The target is a thioredoxin-like fold domain-containing protein from Sulfobacillus: MAFLSDRDRQTLAEMFRDLKFPVHLELFINPDQEWSQHAQGILSEVVGLMPDLLHLETYHLEKNRLLAALYGVTAVPCIILRDKNEDDSGIRIIGIPAGYEFAVLVEDILDVSTGRNRLREKSLHYIRNLERDITMQVFVTPT

The starting binder is a nanobody: QVQLVESGGGLVQPGRSLRLSCAASGYLRRLFETAWYRQAPGKQRELVASISYSGSTNYADSVKGRFTISRDNGKNTVYLQMNSLKPEDTAVYYCNVPLLGYWGQGTQVTVSS

Predicted structure:
């Protein structure tokens, strides 16, 4: 079943016309966890809308402990954004990107792609890394 | 936490104007596609106007020429200017950002003598 509606795809396609430089999405998962599978599905559909500029790599947390430690990843699913130079943007999105968190993901992709958000990325990094994991876990209902 | 907050509703006489505002509270930095809907008692919620991310607008036939949807990127706010109001425009007006998947709580517009 598709994770994005046709309306969501049209909206994202319109917004992604603003993409300028490549964005590398690094997704850490537990492949046996339904929430990880959901996040992977959503991201696969998002990057598929603009495959020339949006690139997804998916890592099993337990098989990639050194890489996870390098990025500071301790919970899954976790999305990391890297810019055109493959530098870490500092952005972390933990949990399933749905609702508000999905809108934040889309904004972060656009900001990383255009380079607009370097000062704001520092501020967002602190807030997201500390608070968003708890919020996403509390509001997500398994189905 | 993000909320969509509608404001600007009220009681007005036929022929008068109102301006509704829709703002997202929170940390969003861009104006996403936004739509205004309305629901009169006993009726289904209907689309009134929409404005896309790129700024393209769409209107229901019943409001064309009287209502204008617009946005202020500096204030991250979407507006619905409602001119030449009629009793048939009486409804609760809701803003919706489809990508967020939420509705605001609505603002009442009542057009009556």

The site is largely helical. One stretch of the target runs from Arg7 to Asp18, another from Tyr100 to Asp111, and both mix acidic and hydrophobic side chains. Numbering is sequential along each chain, with no antibody scheme. All structures and outcomes come from comparing computed models, and none is measured. Each variant is compared with the reference, the best design so far.

Problem: Binder Gly101, in CDR3, has no steady target contact. Is G101R likely to strengthen binding?

Solution: Yes, predicted binding improves, and this variant becomes the reference. Arg101 forms a salt bridge with target Asp8, which probably explains the gain.

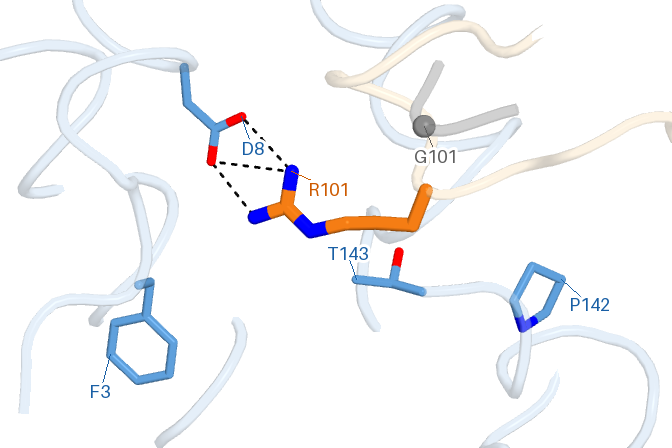
G101R near target Asp8, with the old residue gray, the new one orange and target residues blue. Each close-up shows one of several predicted models, with close polar atoms joined by dashes; the text follows the consensus of the predictions, so the two can differ.

Problem: Binder Tyr53, in CDR2, rests against target Glu14 and Met15 and hydrogen-bonds to Asp18. How would Y53W change the interaction?

Solution: Little change is predicted, and the reference stays. Trp53 keeps those contacts and reaches target Leu110, but binder Glu33 loses its hydrogen bond to target Thr11, perhaps offsetting the gain.

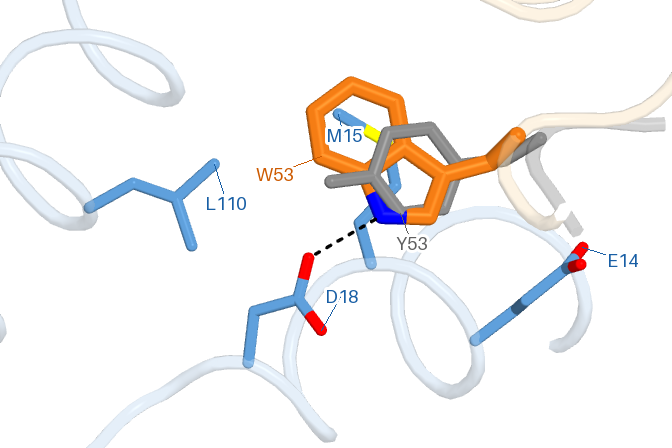
Y53W with target Glu14, Met15, Asp18 and Leu110.

Problem: Binder Arg30, in CDR1, hydrogen-bonds to target Glu107, touches Leu110 and pairs with Asp111, close to the like-charged Arg116. Could R30H weaken the interaction?

Solution: Yes, predicted binding falls sharply. His30 keeps only contacts with target Glu107, suggesting that here the shorter side chain cannot replace arginine's other interactions.

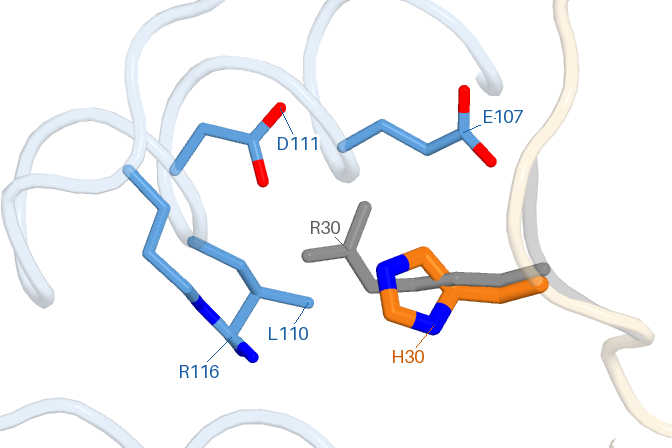
R30H with target Glu107, Leu110, Asp111 and Arg116.

Problem: Binder Gly26 grazes target Tyr100, while Ser52 and Tyr53 hydrogen-bond to target Glu14 and Asp18, respectively. Are G26Q, S52Y and Y53W together likely to strengthen binding?

Solution: No, they are predicted to weaken it greatly. The binder shifts, Gln26 finds no steady partner, and Tyr52 loses serine's hydrogen bond. Since Y53W alone is neutral, the cost probably lies in the other edits or the combination.

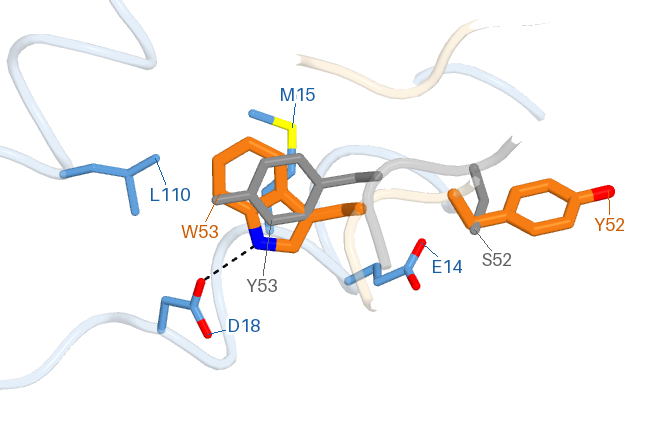
S52Y and Y53W with target Glu14, Met15 and Asp18.

Problem: Binder Arg29 forms salt bridges with target Glu107, Asp108 and Asp111. Binder Ser54 hydrogen-bonds to target Glu14, and binder Leu99 lies against target Asp8, Leu12 and Phe102. How would R29S, S54R and L99S change the interaction?

Solution: They are expected to weaken it severely, and the binder can no longer be placed reliably. Losing both charge pairing and hydrophobic bulk is a plausible cause, though no single edit can be blamed.

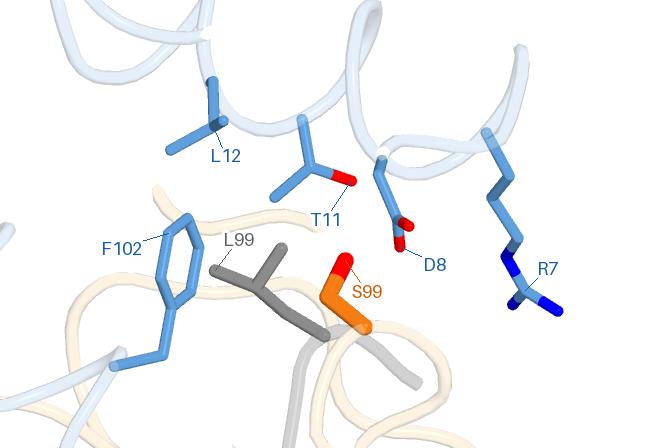
L99S, overlaid on the reference pose, with target Asp8, Leu12 and Phe102.

Problem: Binder Arg29, in CDR1, faces the target's acidic cluster of Glu107, Asp108 and Asp111. Could R29Y weaken the interaction?

Solution: Yes, the predicted loss is large. The binding geometry becomes uncertain, probably because a neutral ring cannot replace arginine's salt bridges.

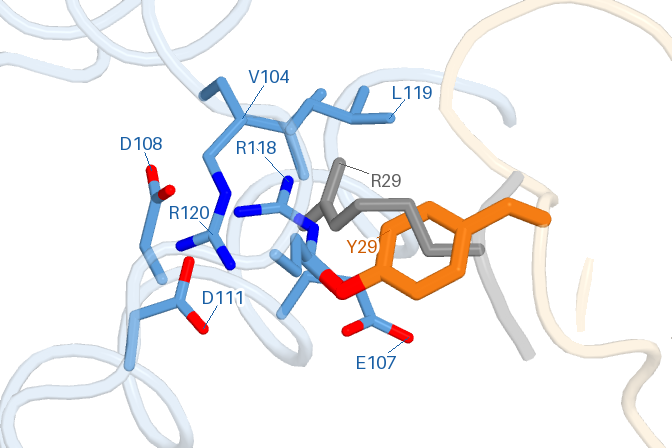
R29Y with target Glu107, Asp108 and Asp111.

Problem: Binder Tyr53 meets target Glu14, Met15 and Asp18. In CDR3, Leu99 touches target Asp8, Leu12 and Phe102, and binder Tyr102 touches target Tyr100. Are Y53R, L99F and Y102F likely to strengthen binding?

Solution: No, modelled binding is much weaker. The pose moves and Phe99 gains contacts, but Arg53 keeps only target Met15, and binder Phe102 leaves target Tyr100. The losses may outweigh the added packing.

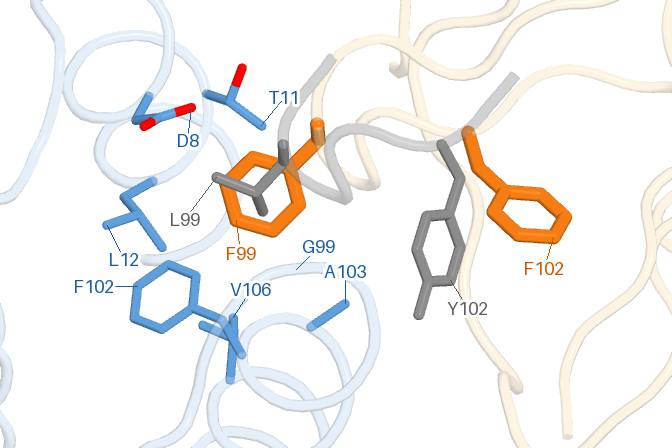
L99F and Y102F with target Asp8, Thr11, Leu12, Phe102 and Ala103.

Problem: Binder Tyr53 sits by two target acids, Glu14 and Asp18, as well as Met15. How would Y53R alone change the interaction?

Solution: It is predicted to weaken it greatly, leaving no dependable pose. Despite the nearby acids, this position seems to need an aromatic surface more than a positive charge.

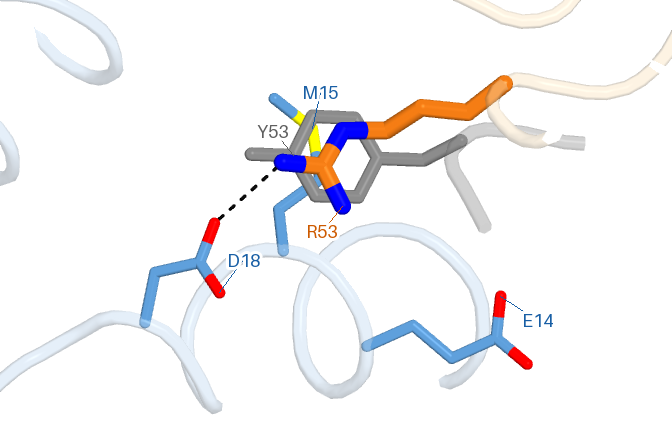
Y53R with target Glu14, Met15 and Asp18.

Problem: Binder Arg29 pairs with the acidic cluster but also lies near target Arg120, a like charge. Could R29Q weaken the interaction?

Solution: Yes, a steep drop is predicted, and the binder's placement is again uncertain. Glutamine can hydrogen-bond but is neutral, which points to charge as the likely requirement.

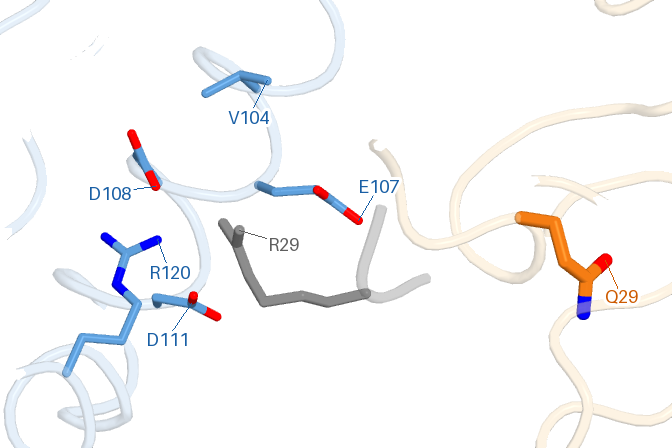
R29Q, overlaid on the reference pose, with target Glu107, Asp108, Asp111 and Arg120.

Problem: Binder Arg30 pairs with target Asp111, binder Phe32 lies against target Met15, Ala103 and Glu107, and binder Tyr53 bonds to target Asp18. Are R30H, F32W and Y53W likely to strengthen binding?

Solution: Yes, predicted binding improves, and all three edits enter the reference. In a shifted pose, His30 hydrogen-bonds to target Glu107 and Arg116. Binder Trp32 adds contact with target Val106 and a hydrogen bond to Glu107, while binder Trp53 keeps tyrosine's partners. R30H alone is costly and Y53W neutral, so the edits appear to depend on one another.

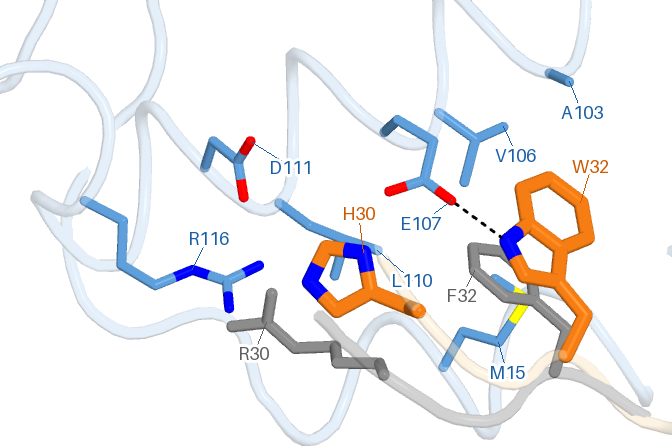
R30H and F32W with target Met15, Val106, Glu107 and Arg116.

Problem: Binder Leu100, in CDR3, touches target Ala103. How would L100F change the interaction?

Solution: It is expected to weaken it greatly. Phe100 also reaches target Phe102 and Val106, while binder His30 loses a hydrogen bond to target Glu107. Other polar contacts are gained, so the contacts do not readily explain the drop.

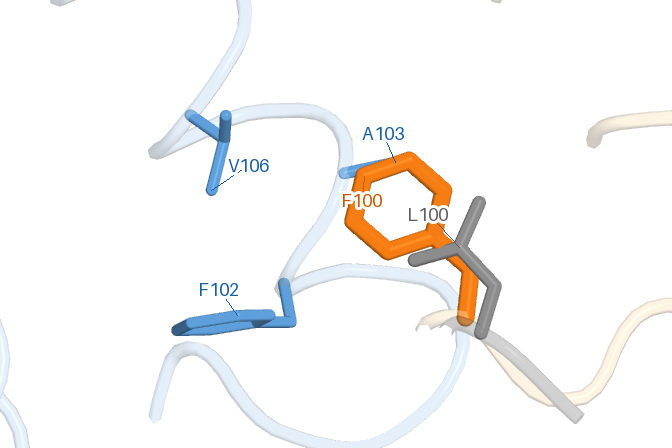
L100F with target Phe102, Ala103 and Val106.

Problem: Binder Tyr102 now only brushes target Tyr100 and Ala103. Could Y102N weaken the interaction?

Solution: Unlikely; predicted binding stays similar, and the reference is kept. Asn102 has no steady contact, but there was apparently little to lose.

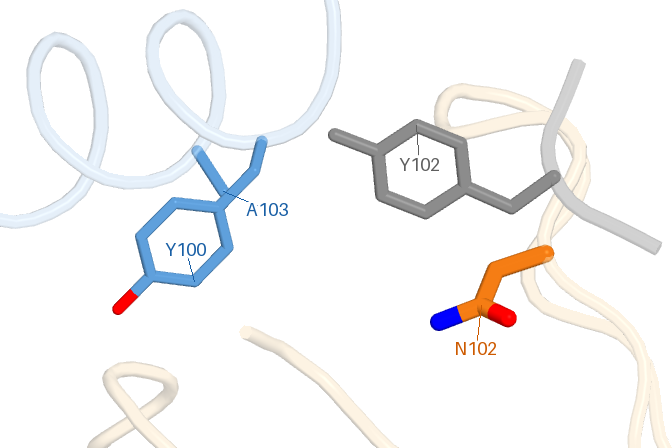
Y102N with target Tyr100 and Ala103.

Problem: Binder Leu28 touches target Glu107, binder His30 bonds to target Glu107 and Arg116, and binder Arg101 pairs with target Asp8. Are L28N, H30K and R101N likely to strengthen binding?

Solution: No, the prediction is far worse, with no trustworthy pose. Removing the Arg101 salt bridge may contribute, but the effects cannot be separated.

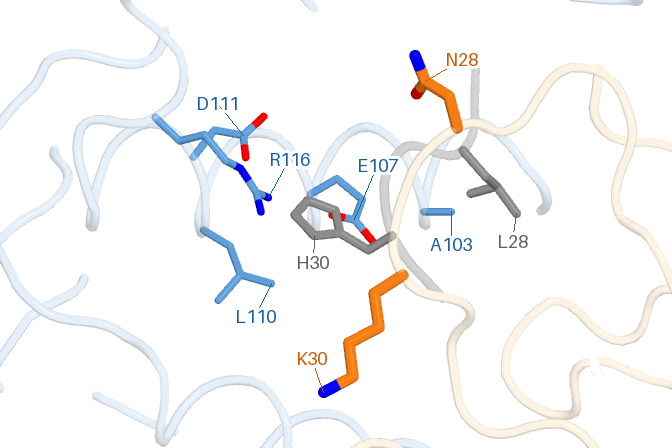
L28N and H30K with target Glu107, Asp111 and Arg116.

Problem: Binder Ser52, in CDR2, hydrogen-bonds to target Glu14. How would S52Y alone change the interaction?

Solution: No real change is predicted, so serine stays. Tyr52 only skims target Arg7 and Glu14, suggesting that the hydrogen bond is dispensable in this reference.

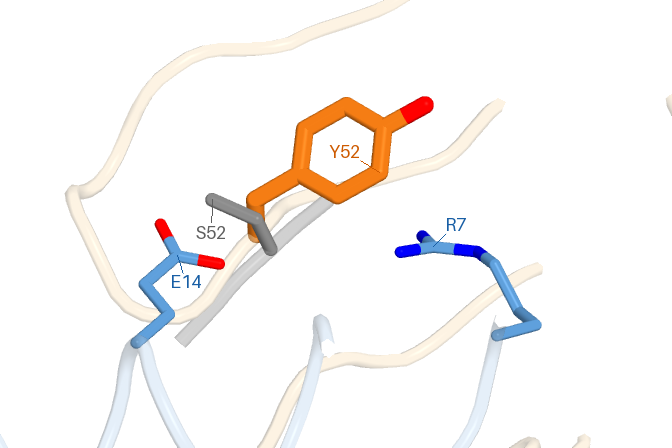
S52Y with target Arg7 and Glu14.

Problem: Binder Tyr27, in CDR1, bonds to the backbone of target Tyr100 and rests against that residue, Ala103 and Val104. Could Y27H weaken the interaction?

Solution: Unlikely; it is predicted to strengthen it, and Y27H joins the reference. His27 itself makes only glancing contacts. However, binder His30 trades a hydrogen bond to target Glu107 for one to Asp111, and binder Leu100 reaches target Phe102, so the benefit may be indirect.

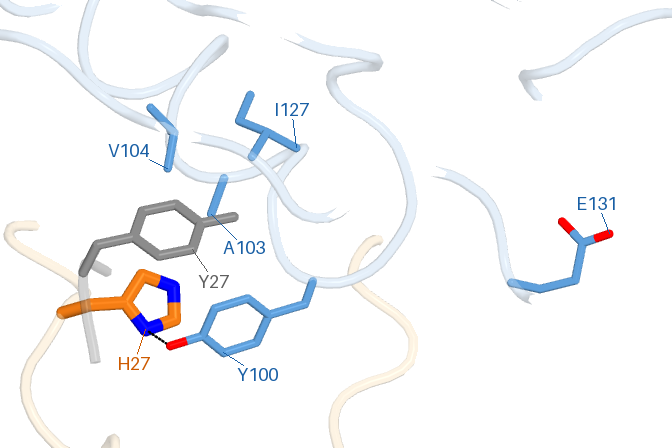
Y27H with target Tyr100, Ala103 and Val104.

Problem: Binder Ser54 hydrogen-bonds to target Glu14 through both backbone and side chain. Is S54R likely to strengthen binding?

Solution: No, it is predicted to be neutral and is not kept. Arg54 gains a salt bridge with target Asp18, perhaps cancelled by the lost hydrogen bonds and repulsion from target Arg17.

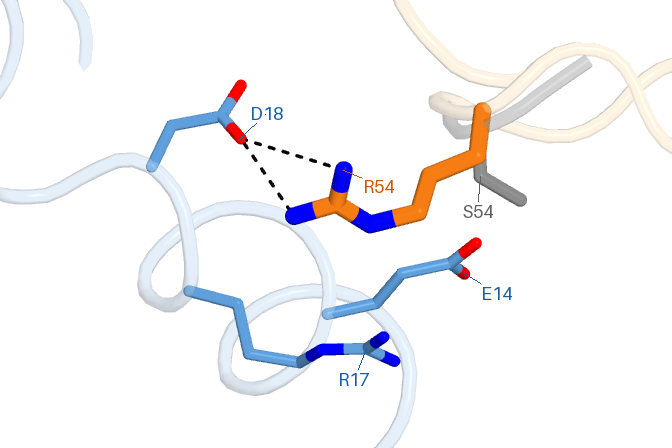
S54R with target Glu14, Arg17 and Asp18.

Problem: Binder Trp32 contacts target Met15, Ala103, Val106 and Glu107. Binder Ser54 bonds to target Glu14, and binder Leu100 touches target Phe102 and Ala103. How would W32F, S54R and L100F change the interaction?

Solution: Modelled binding is about the same, and the reference stands. Phe32 loses target Ala103, Val106 and the hydrogen bond to Glu107, while binder Arg54 pairs with target Asp18. Binder Phe100 reaches target Val106, so a smaller ring at position 32 may make room for a larger one at 100, though this is not tested in isolation.

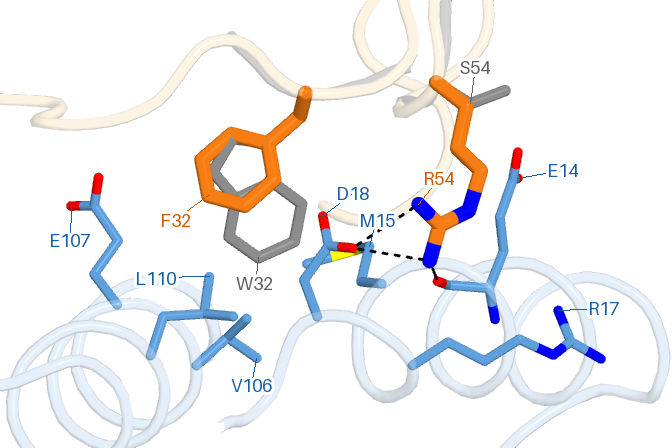
W32F and S54R with target Glu14, Met15, Asp18 and Glu107.

The best design overall carries Y27H, R30H, F32W, Y53W and G101R, and is predicted to bind far better than the start: QVQLVESGGGLVQPGRSLRLSCAASGHLRHLWETAWYRQAPGKQRELVASISWSGSTNYADSVKGRFTISRDNGKNTVYLQMNSLKPEDTAVYYCNVPLLRYWGQGTQVTVSS

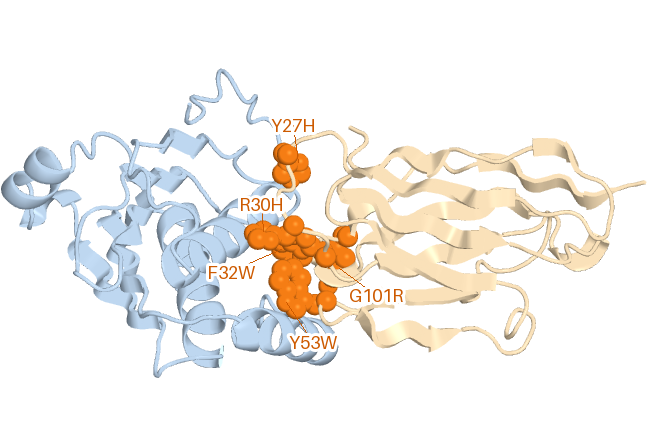
The final complex, with the target pale blue, the binder pale orange and the changed side chains as orange spheres.

The predictions favor arginine at binder position 29, facing target Glu107, Asp108 and Asp111, and at 101, facing target Asp8. They favor aromatic side chains at binder positions 32 and 53 around target Met15, with Leu99 and Leu100 retained against target Phe102. Histidine is preferred to tyrosine at binder position 27, whereas His30 is favored only alongside Trp32 and Trp53. Binder positions 52, 54 and 102 tolerate the single edits tried.

The predictions argue against a neutral residue at binder position 29, arginine at 53, R30H on its own, and Phe100 together with Trp32. Because an edit's effect here can depend on its neighbors, each is best judged within the design that will carry it.